User: This site on a nuclease is largely polar, with acids, bases and amides surrounding a few hydrophobic side chains. How can a minibinder make contacts there that repay the cost of displacing water?

Target: MSKLERDFQKQLIKDIKTRIPEAIVKKNDPNYIQGIPDLSVDVGPYSYHLEVKKSAKAPYRPNQEYYLNHYNTNGGWARTIYPENKEEVLNEMEQTSRVRGKTFLP

Starting binder: MTAEEFVLFTLKSLAFTSKYEMQGTVNIILEYMRIEGITKKEMLKEFKDFIKENPEKVKTKSKRKALKELLEFLKSKPD

This is the structural model for those sequences.
């Protein structure tokens, strides 16, 4: 991961916690599962998955598209996130958390 | 979350760049419908009504295209 991606990811984690204070943000190990999305964000019983890129044009590495597609086609939610779409992606994550927060709060 | 609020958030997020990512967005809409007890017909009407009253929210060609594809995909899902 490049310095630009690492710096973007650090700020992204802060932004996620600002938008969704109850979120638990986990960094996944690509050396254990090649192509796993960089971040998984837990809000209550639900997980959201983010592949972090430095730009919209950054290429996917082996298996990255497979895992993103797997989550999205099995009732979940996964996105590629980069500076140009960060706000839109965070909007969707916040929406999802607010919709589902109703169902797991007694 | 009210249906109007939900629609606004959806329009502000249209972040998907593939059919698989669009499926993820549809999963969120289906979950909202399930939780609120809203039918597919009612959900589509909420989108239509909001856009009629707030056309500036889908001003760009890319947002209109993304929204059209999203709603077509939603229509294709069983009730």
């Amino acid at each position: 991961m490049s310095k630009l991606e690492r710096d973007f990811q650090k700020q992204l984690i802060k932004d996620i916690k600002t938008r969704i204070p109850e979120a638990i943000v986990k960094k996944n190990d690509p050396n254990y599962i090649q192509g796993i999305p960089d971040l998984s964000v837990d809000v209550g019983p639900y997980s959201y998955h983010l592949e972090v890129k430095k730009s919209a044009k950054a290429p996917y590495r082996p298996n990255q598209e497979y895992y993103l597609n797997h989550y999205n086609t099995n009732g979940g939610w996964a996105r590629t996130i980069y500076p140009e779409n960060k706000e839109e992606v965070l909007n969707e994550m916040e929406q999802t958390s607010r919709v589902r927060g109703k169902t797991f709060l007694p | 979350m009210t249906a109007e609020e939900f629609v606004l958030f959806t329009l502000k997020s249209l972040a998907f760049t593939s059919k698989y990512e669009m499926q993820g967005t549809v999963n969120i809409i289906l979950e909202y419908m399930r939780i609120e007890g809203i039918t597919k017909k009612e959900m589509l009407k909420e989108f239509k009504d909001f856009i009629k009253e707030n056309p500036e929210k889908v001003k760009t060609k890319s947002k209109r295209k993304a929204l059209k594809e999203l709603l077509e995909f939603l229509k294709s899902k069983p009730d």

Model: It needs to match hydrogen bonds and charges while covering nonpolar surface. All structures and binding outcomes here are computed, not measured.

From the binder's first helix, Phe6 and Phe9 lie against the target helix around Gln95. From its second, Glu21 meets target Arg79 and Thr80, Ile28 sits among target Trp77, Glu92 and Thr96, and Tyr32 and Ile35 cover target Val99. Each step makes substitutions in the incumbent, the best binder so far.

User: What does Ser18→Asn/Glu69→Asn do?

Model: It gives a predicted gain and becomes the incumbent. Neither position, in a loop and the fourth helix respectively, holds a steady target contact before or after. Elsewhere, binder Glu31 gains a salt bridge to target Arg100, while hydrogen bonds to target Asn72 and Thr80 disappear. The benefit appears indirect.

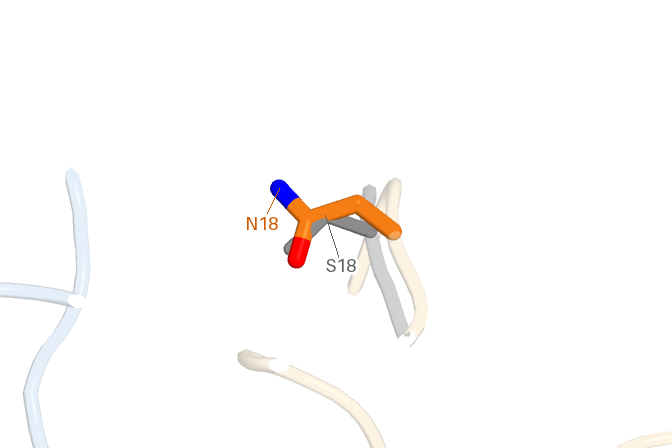
Ser18→Asn, with the old side chain gray and the new orange; target residues, blue in close-ups, are too distant to appear here. Dashes in these pictures mark polar contacts in a single prediction; the text counts only contacts that most of the models share.

User: And Phe9→Tyr/Thr17→Ser/Tyr20→Ile/Gln23→Leu?

Model: A large predicted loss, with no reliable placement of the binder, so its new contacts are unknown. In the incumbent, Tyr20 rests against target Asn69 and Thr73. Isoleucine may lack the ring's reach, though any of the four substitutions could contribute.

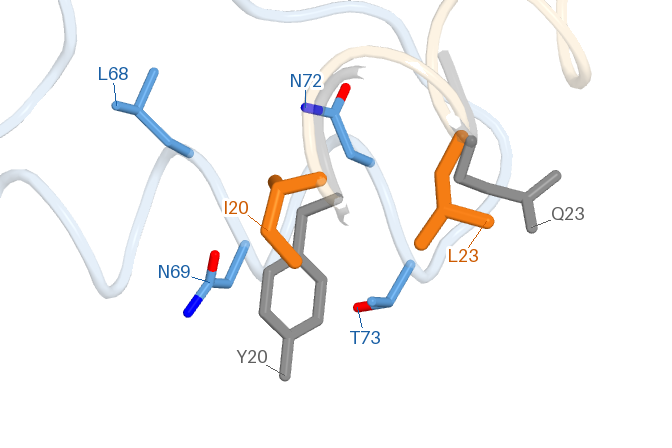
Tyr20→Ile/Gln23→Leu beside target Leu68, Asn69, Asn72 and Thr73.

User: How about Thr17→Phe/Tyr20→Asn/Asn27→Ser/Glu31→Asp?

Model: This is predicted to bind far worse, and its position is uncertain. Binder Asn27 normally hydrogen-bonds to the target backbone at Asn72 and Gly76, while Glu31 pairs with target Arg100. Serine and aspartate preserve polarity and charge, but may be too short.

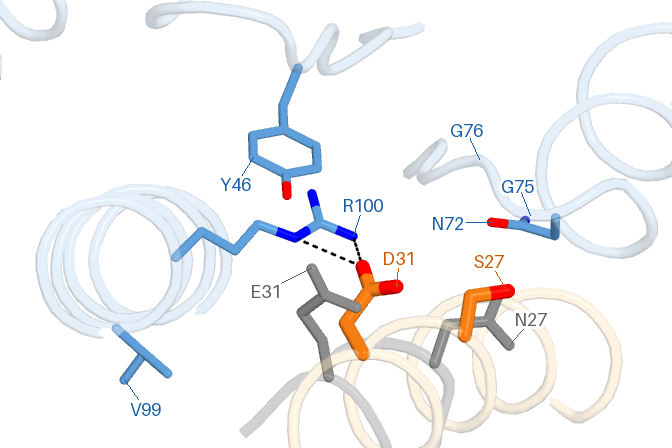
Asn27→Ser/Glu31→Asp near target Asn72, Gly75, Gly76 and Arg100.

User: What happens with Phe9→Ile/Met22→Ala?

Model: Predicted binding falls sharply. Ile9 keeps target Asn91 and Gln95 and picks up Glu92, but gives up the ring's contacts with Glu94 and Arg98. Binder Met1 and Phe6 also lose contacts, although Ser13 and Phe16 gain some. Position 22 has no steady partner either way, so a loosened start to the first helix is a plausible cause.

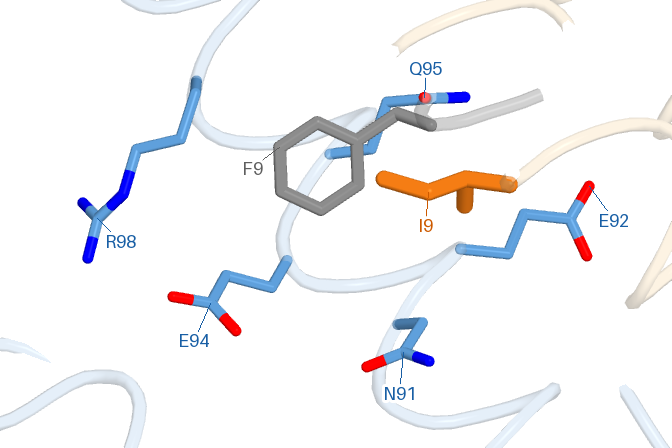
Phe9→Ile against target Asn91, Glu92, Glu94, Gln95 and Arg98.

User: And Phe9→Trp/Ala15→Ser/Ile28→Asn/Glu46→Ile?

Model: It is predicted to bind better, and all four substitutions carry forward. Where Ile28 only pressed against target Trp77, Glu92 and Thr96, Asn28 hydrogen-bonds to them, suggesting that an amide suits this polar pocket. Trp9 lies along target Asn91, Glu94 and Gln95, though no longer Arg98. Ser15 keeps alanine's contact with target Glu88, and position 46 stays off the interface. No single substitution can take the credit.

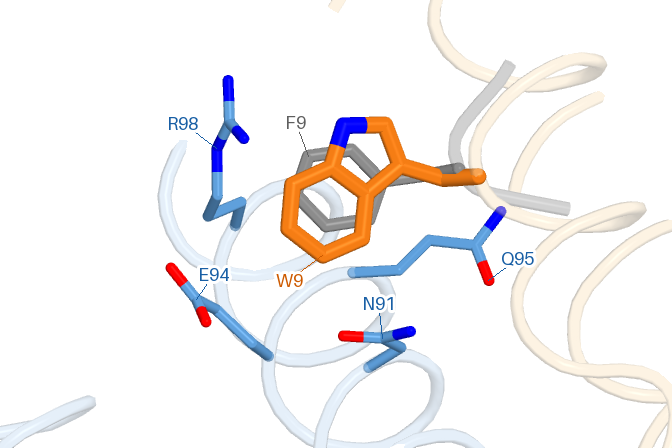
Phe9→Trp beside target Asn91, Glu94, Gln95 and Arg98.

User: What about Ser13→Lys/Glu21→His/Glu31→Trp?

Model: The predicted loss is large, leaving no dependable complex. The incumbent's Ser13 hydrogen-bonds to the backbone of target Glu92, its Glu21 to target Thr80, and its Glu31 pairs with target Arg100. Lysine may crowd the first site, while the other substitutions remove acids beside target arginines.

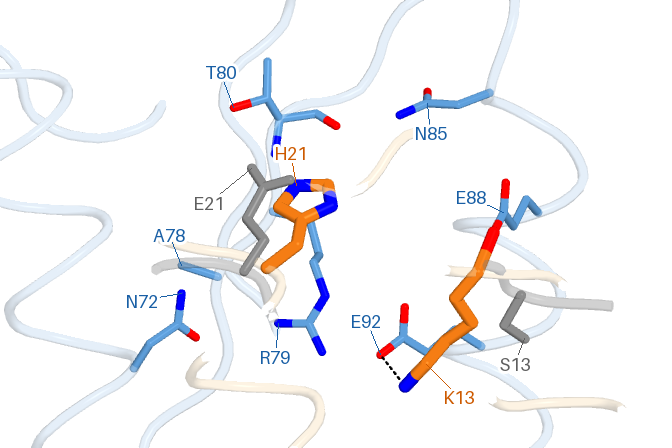
Ser13→Lys/Glu21→His near target Arg79, Thr80, Glu88 and Glu92.

User: How does Trp9→Leu/Asn18→Ser fare?

Model: Far worse in predicted binding, with no clear docking arrangement. Leucine offers less surface than Trp9 spreads over the target helix, and serine may not reach target Tyr60, which binder Asn18 hydrogen-bonds to in this incumbent.

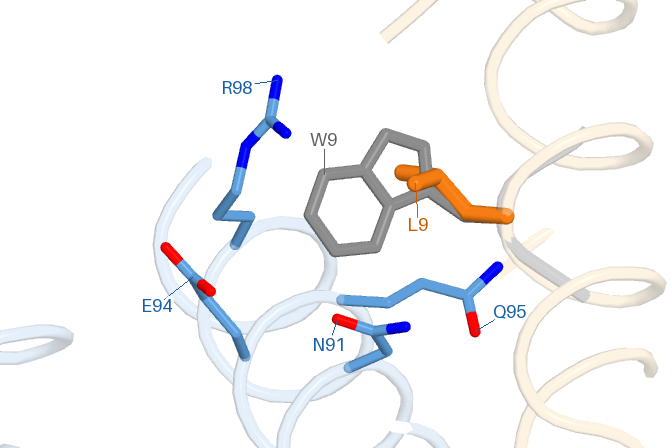
Trp9→Leu against target Asn91, Glu94, Gln95 and Arg98.

User: And Asn27→Tyr/Asn28→Arg?

Model: That brings a large predicted loss and an unresolved placement. These neighboring asparagines hydrogen-bond to the target's Asn72 backbone and its Trp77, Glu92 and Thr96 pocket. Arginine could in principle pair with Glu92, but both replacements are probably too bulky for so close an approach.

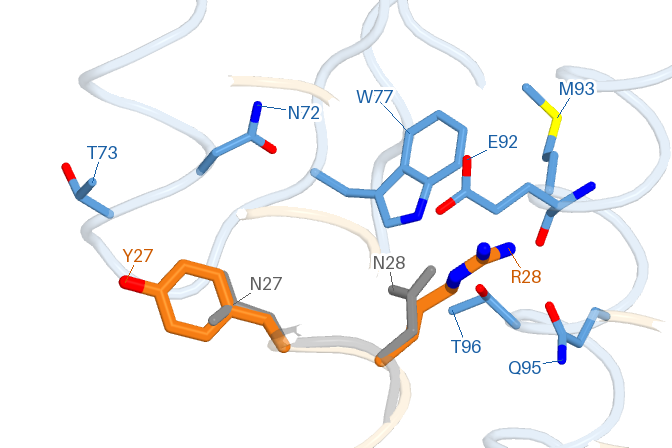
Asn27→Tyr/Asn28→Arg laid onto the incumbent's pose, near target Asn72, Trp77, Glu92 and Thr96.

User: What comes of Trp9→Leu/Ser15→Ala/Glu21→Gln/Ile35→Val?

Model: It is predicted to bind much worse, and its contacts cannot be trusted. Leucine again replaces the ring at position 9. Glutamine retains Glu21's approximate shape but lacks its charge beside target Arg79, and valine shortens the side chain covering target Val99 and Thr103. Several modest changes may add up.

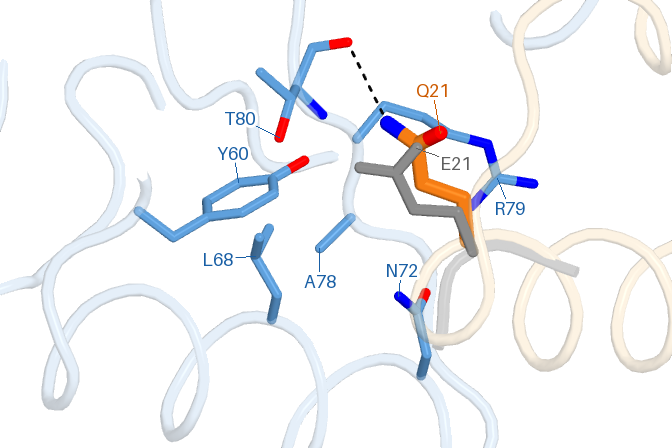
Glu21→Gln near target Tyr60, Arg79 and Thr80.

User: And Glu5→Asp/Glu21→Leu/Asn28→Ala?

Model: A large predicted loss follows, without a credible bound structure. Leucine and alanine cannot make the side-chain hydrogen bonds available to Glu21 and Asn28, which could leave polar target groups unsatisfied. Aspartate may also strain the salt bridge from binder Glu5 to target Arg98.

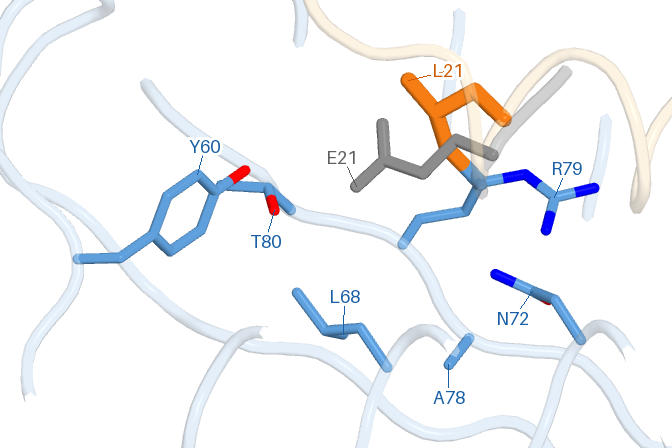
Glu21→Leu beside target Ala78, Arg79 and Thr80.

User: What does Glu5→Gln/Thr17→Ser/Gln23→Leu do?

Model: Predicted binding is far worse, and the binder has no settled position. Glutamine removes the charge facing target Arg98, and serine trims a methyl group from Thr17, which now touches target Thr80. Binder Gln23 only grazes target Asn72 and Thr73. The lost salt bridge is one candidate explanation.

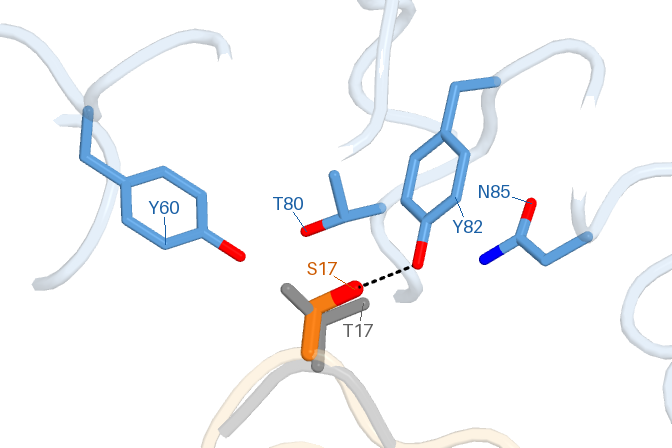
Thr17→Ser near target Tyr60, Thr80, Tyr82 and Asn85.

User: And Glu5→Gln/Glu31→Lys?

Model: This step is also a large predicted loss, with no reliable geometry. The two glutamates pair with target Arg98 and Arg100. Neutralizing one and reversing the other likely spoils the charge match with this basic stretch.

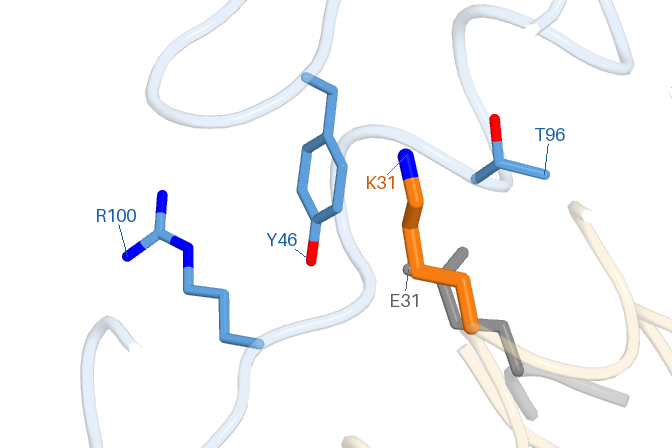
Glu31→Lys beside target Tyr46, Thr96 and Arg100.

User: How about Glu5→Arg/Glu21→Tyr/Asn27→Asp?

Model: It is expected to bind far worse and cannot be placed with confidence. Arg5 would face a like charge in target Arg98, and Tyr21 puts a bulky ring where an acid meets target Arg79 and Thr80. Unlike asparagine, Asp27 has no side-chain donor for the target backbone at Asn72.

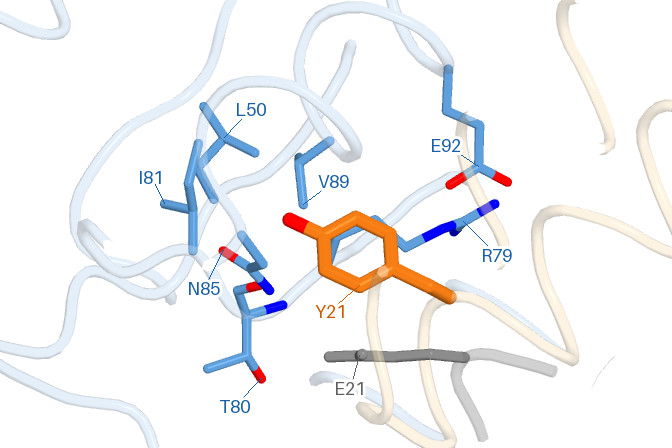
Glu21→Tyr laid onto the incumbent's pose, near target Arg79, Thr80, Ile81 and Glu92.

User: What about Trp9→Tyr/Ser13→His/Ser15→Arg/Asn18→Gln?

Model: The prediction is a large loss, with the new interface undefined. The binder's small serines sit against target Glu92 and Glu88, where larger residues may not fit despite arginine's favorable charge. Tyrosine keeps position 9 aromatic, but that is not enough in this combination.

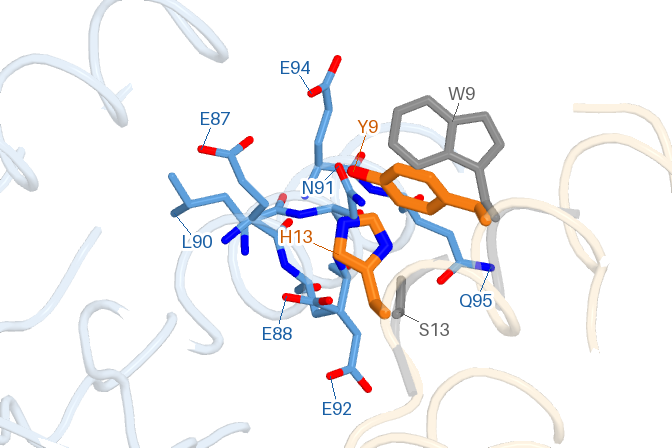
Trp9→Tyr/Ser13→His laid onto the incumbent's pose, near target Glu88, Asn91, Glu92 and Gln95.

User: And Met22→Ala/Thr60→Ser/Phe73→Glu?

Model: A predicted gain makes this the incumbent. None of these binder positions steadily touches the target before or after, so direct contacts do not explain it. Elsewhere, binder Met1, Tyr20 and Thr25 gain packing against target Val99, Thr73 and Glu92 respectively, while the hydrogen bond to target Tyr60 disappears. Since Ala22 is tolerated here, Ile9 looks the likelier cause of the earlier Phe9→Ile/Met22→Ala loss.

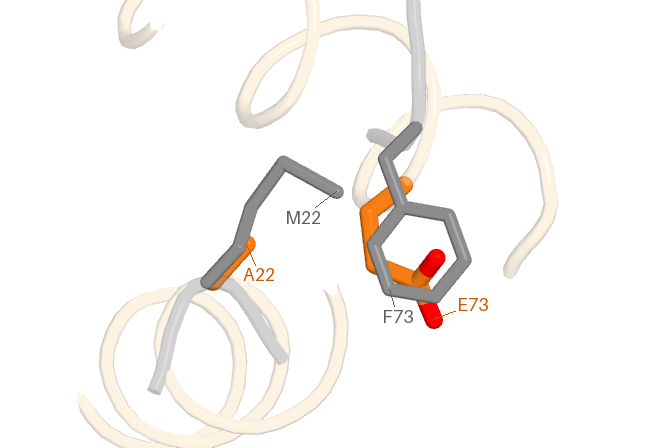
Met22→Ala/Phe73→Glu, with no target residue near enough to draw.

User: What happens with Lys12→Phe/Glu21→Ala/Gly24→Leu/Glu36→Gln?

Model: It is predicted to bind much worse, with no convincing complex. The incumbent's Glu21 and Glu36 form salt bridges with target Arg79 and Lys102, which neutral replacements cannot keep. Binder Gly24 skims target Asn72, Gly76 and Trp77, probably leaving little room for leucine.

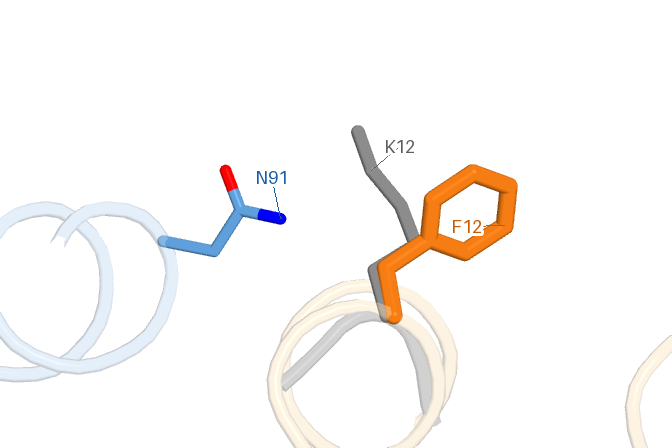
Lys12→Phe laid onto the incumbent's pose, beside target Asn91.

User: And Phe6→Leu/Gln23→Arg?

Model: The result is a large predicted loss. Arg23 turns a glancing approach into contact with target Asn72 and a hydrogen bond to Thr73. However, Leu6 loses phenylalanine's hold on target Gln95 and Val99, and binder Met1, Trp9 and Thr10 also shed contacts. Damage along the first helix seems to outweigh the added bonds.

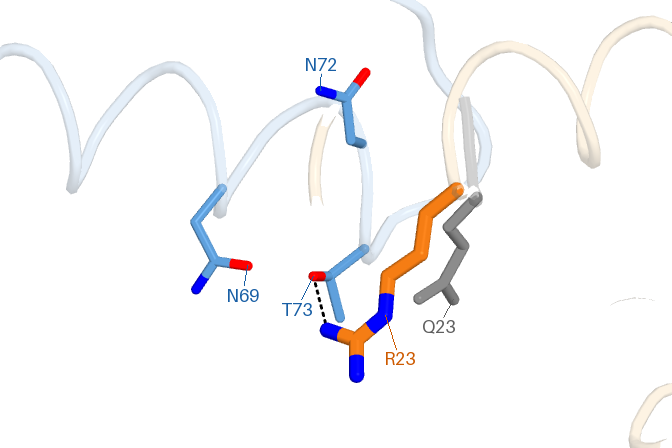
Gln23→Arg near target Asn69, Asn72 and Thr73.

User: Which design is best overall, and what does this target want?

Model: The best combines Ser18→Asn/Glu69→Asn, Phe9→Trp/Ala15→Ser/Ile28→Asn/Glu46→Ile and Met22→Ala/Thr60→Ser/Phe73→Glu. It is predicted to bind far better than the start, with a confidently modelled interface.

Final binder: MTAEEFVLWTLKSLSFTNKYEAQGTVNNILEYMRIEGITKKEMLKIFKDFIKENPEKVKSKSKRKALKNLLEELKSKPD

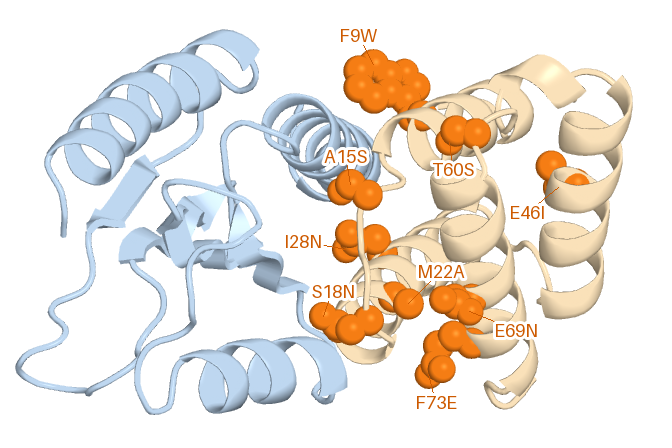
The final complex, with the target pale blue, the binder pale orange and side chains that differ from the start as orange spheres.

The predictions favor broad aromatic side chains, Phe6 and Trp9, against the target helix around Gln95, with binder Tyr32 and Ile35 covering target Val99 and binder Tyr20 against target Asn69 and Thr73. At the center, they favor compact amides: Asn27 for the target's backbone and Asn28 for its pocket around Glu92 and Thr96. Glutamates at binder positions 5, 21, 31 and 36 complement target Arg98, Arg79, Arg100 and Lys102 respectively.

Because every step combines substitutions, these individual preferences remain inferences. Taken together, the predictions argue against replacing the rings with aliphatic side chains, shortening, neutralizing or reversing those acids, and adding bulk at binder positions 13, 15, 24, 27 and 28.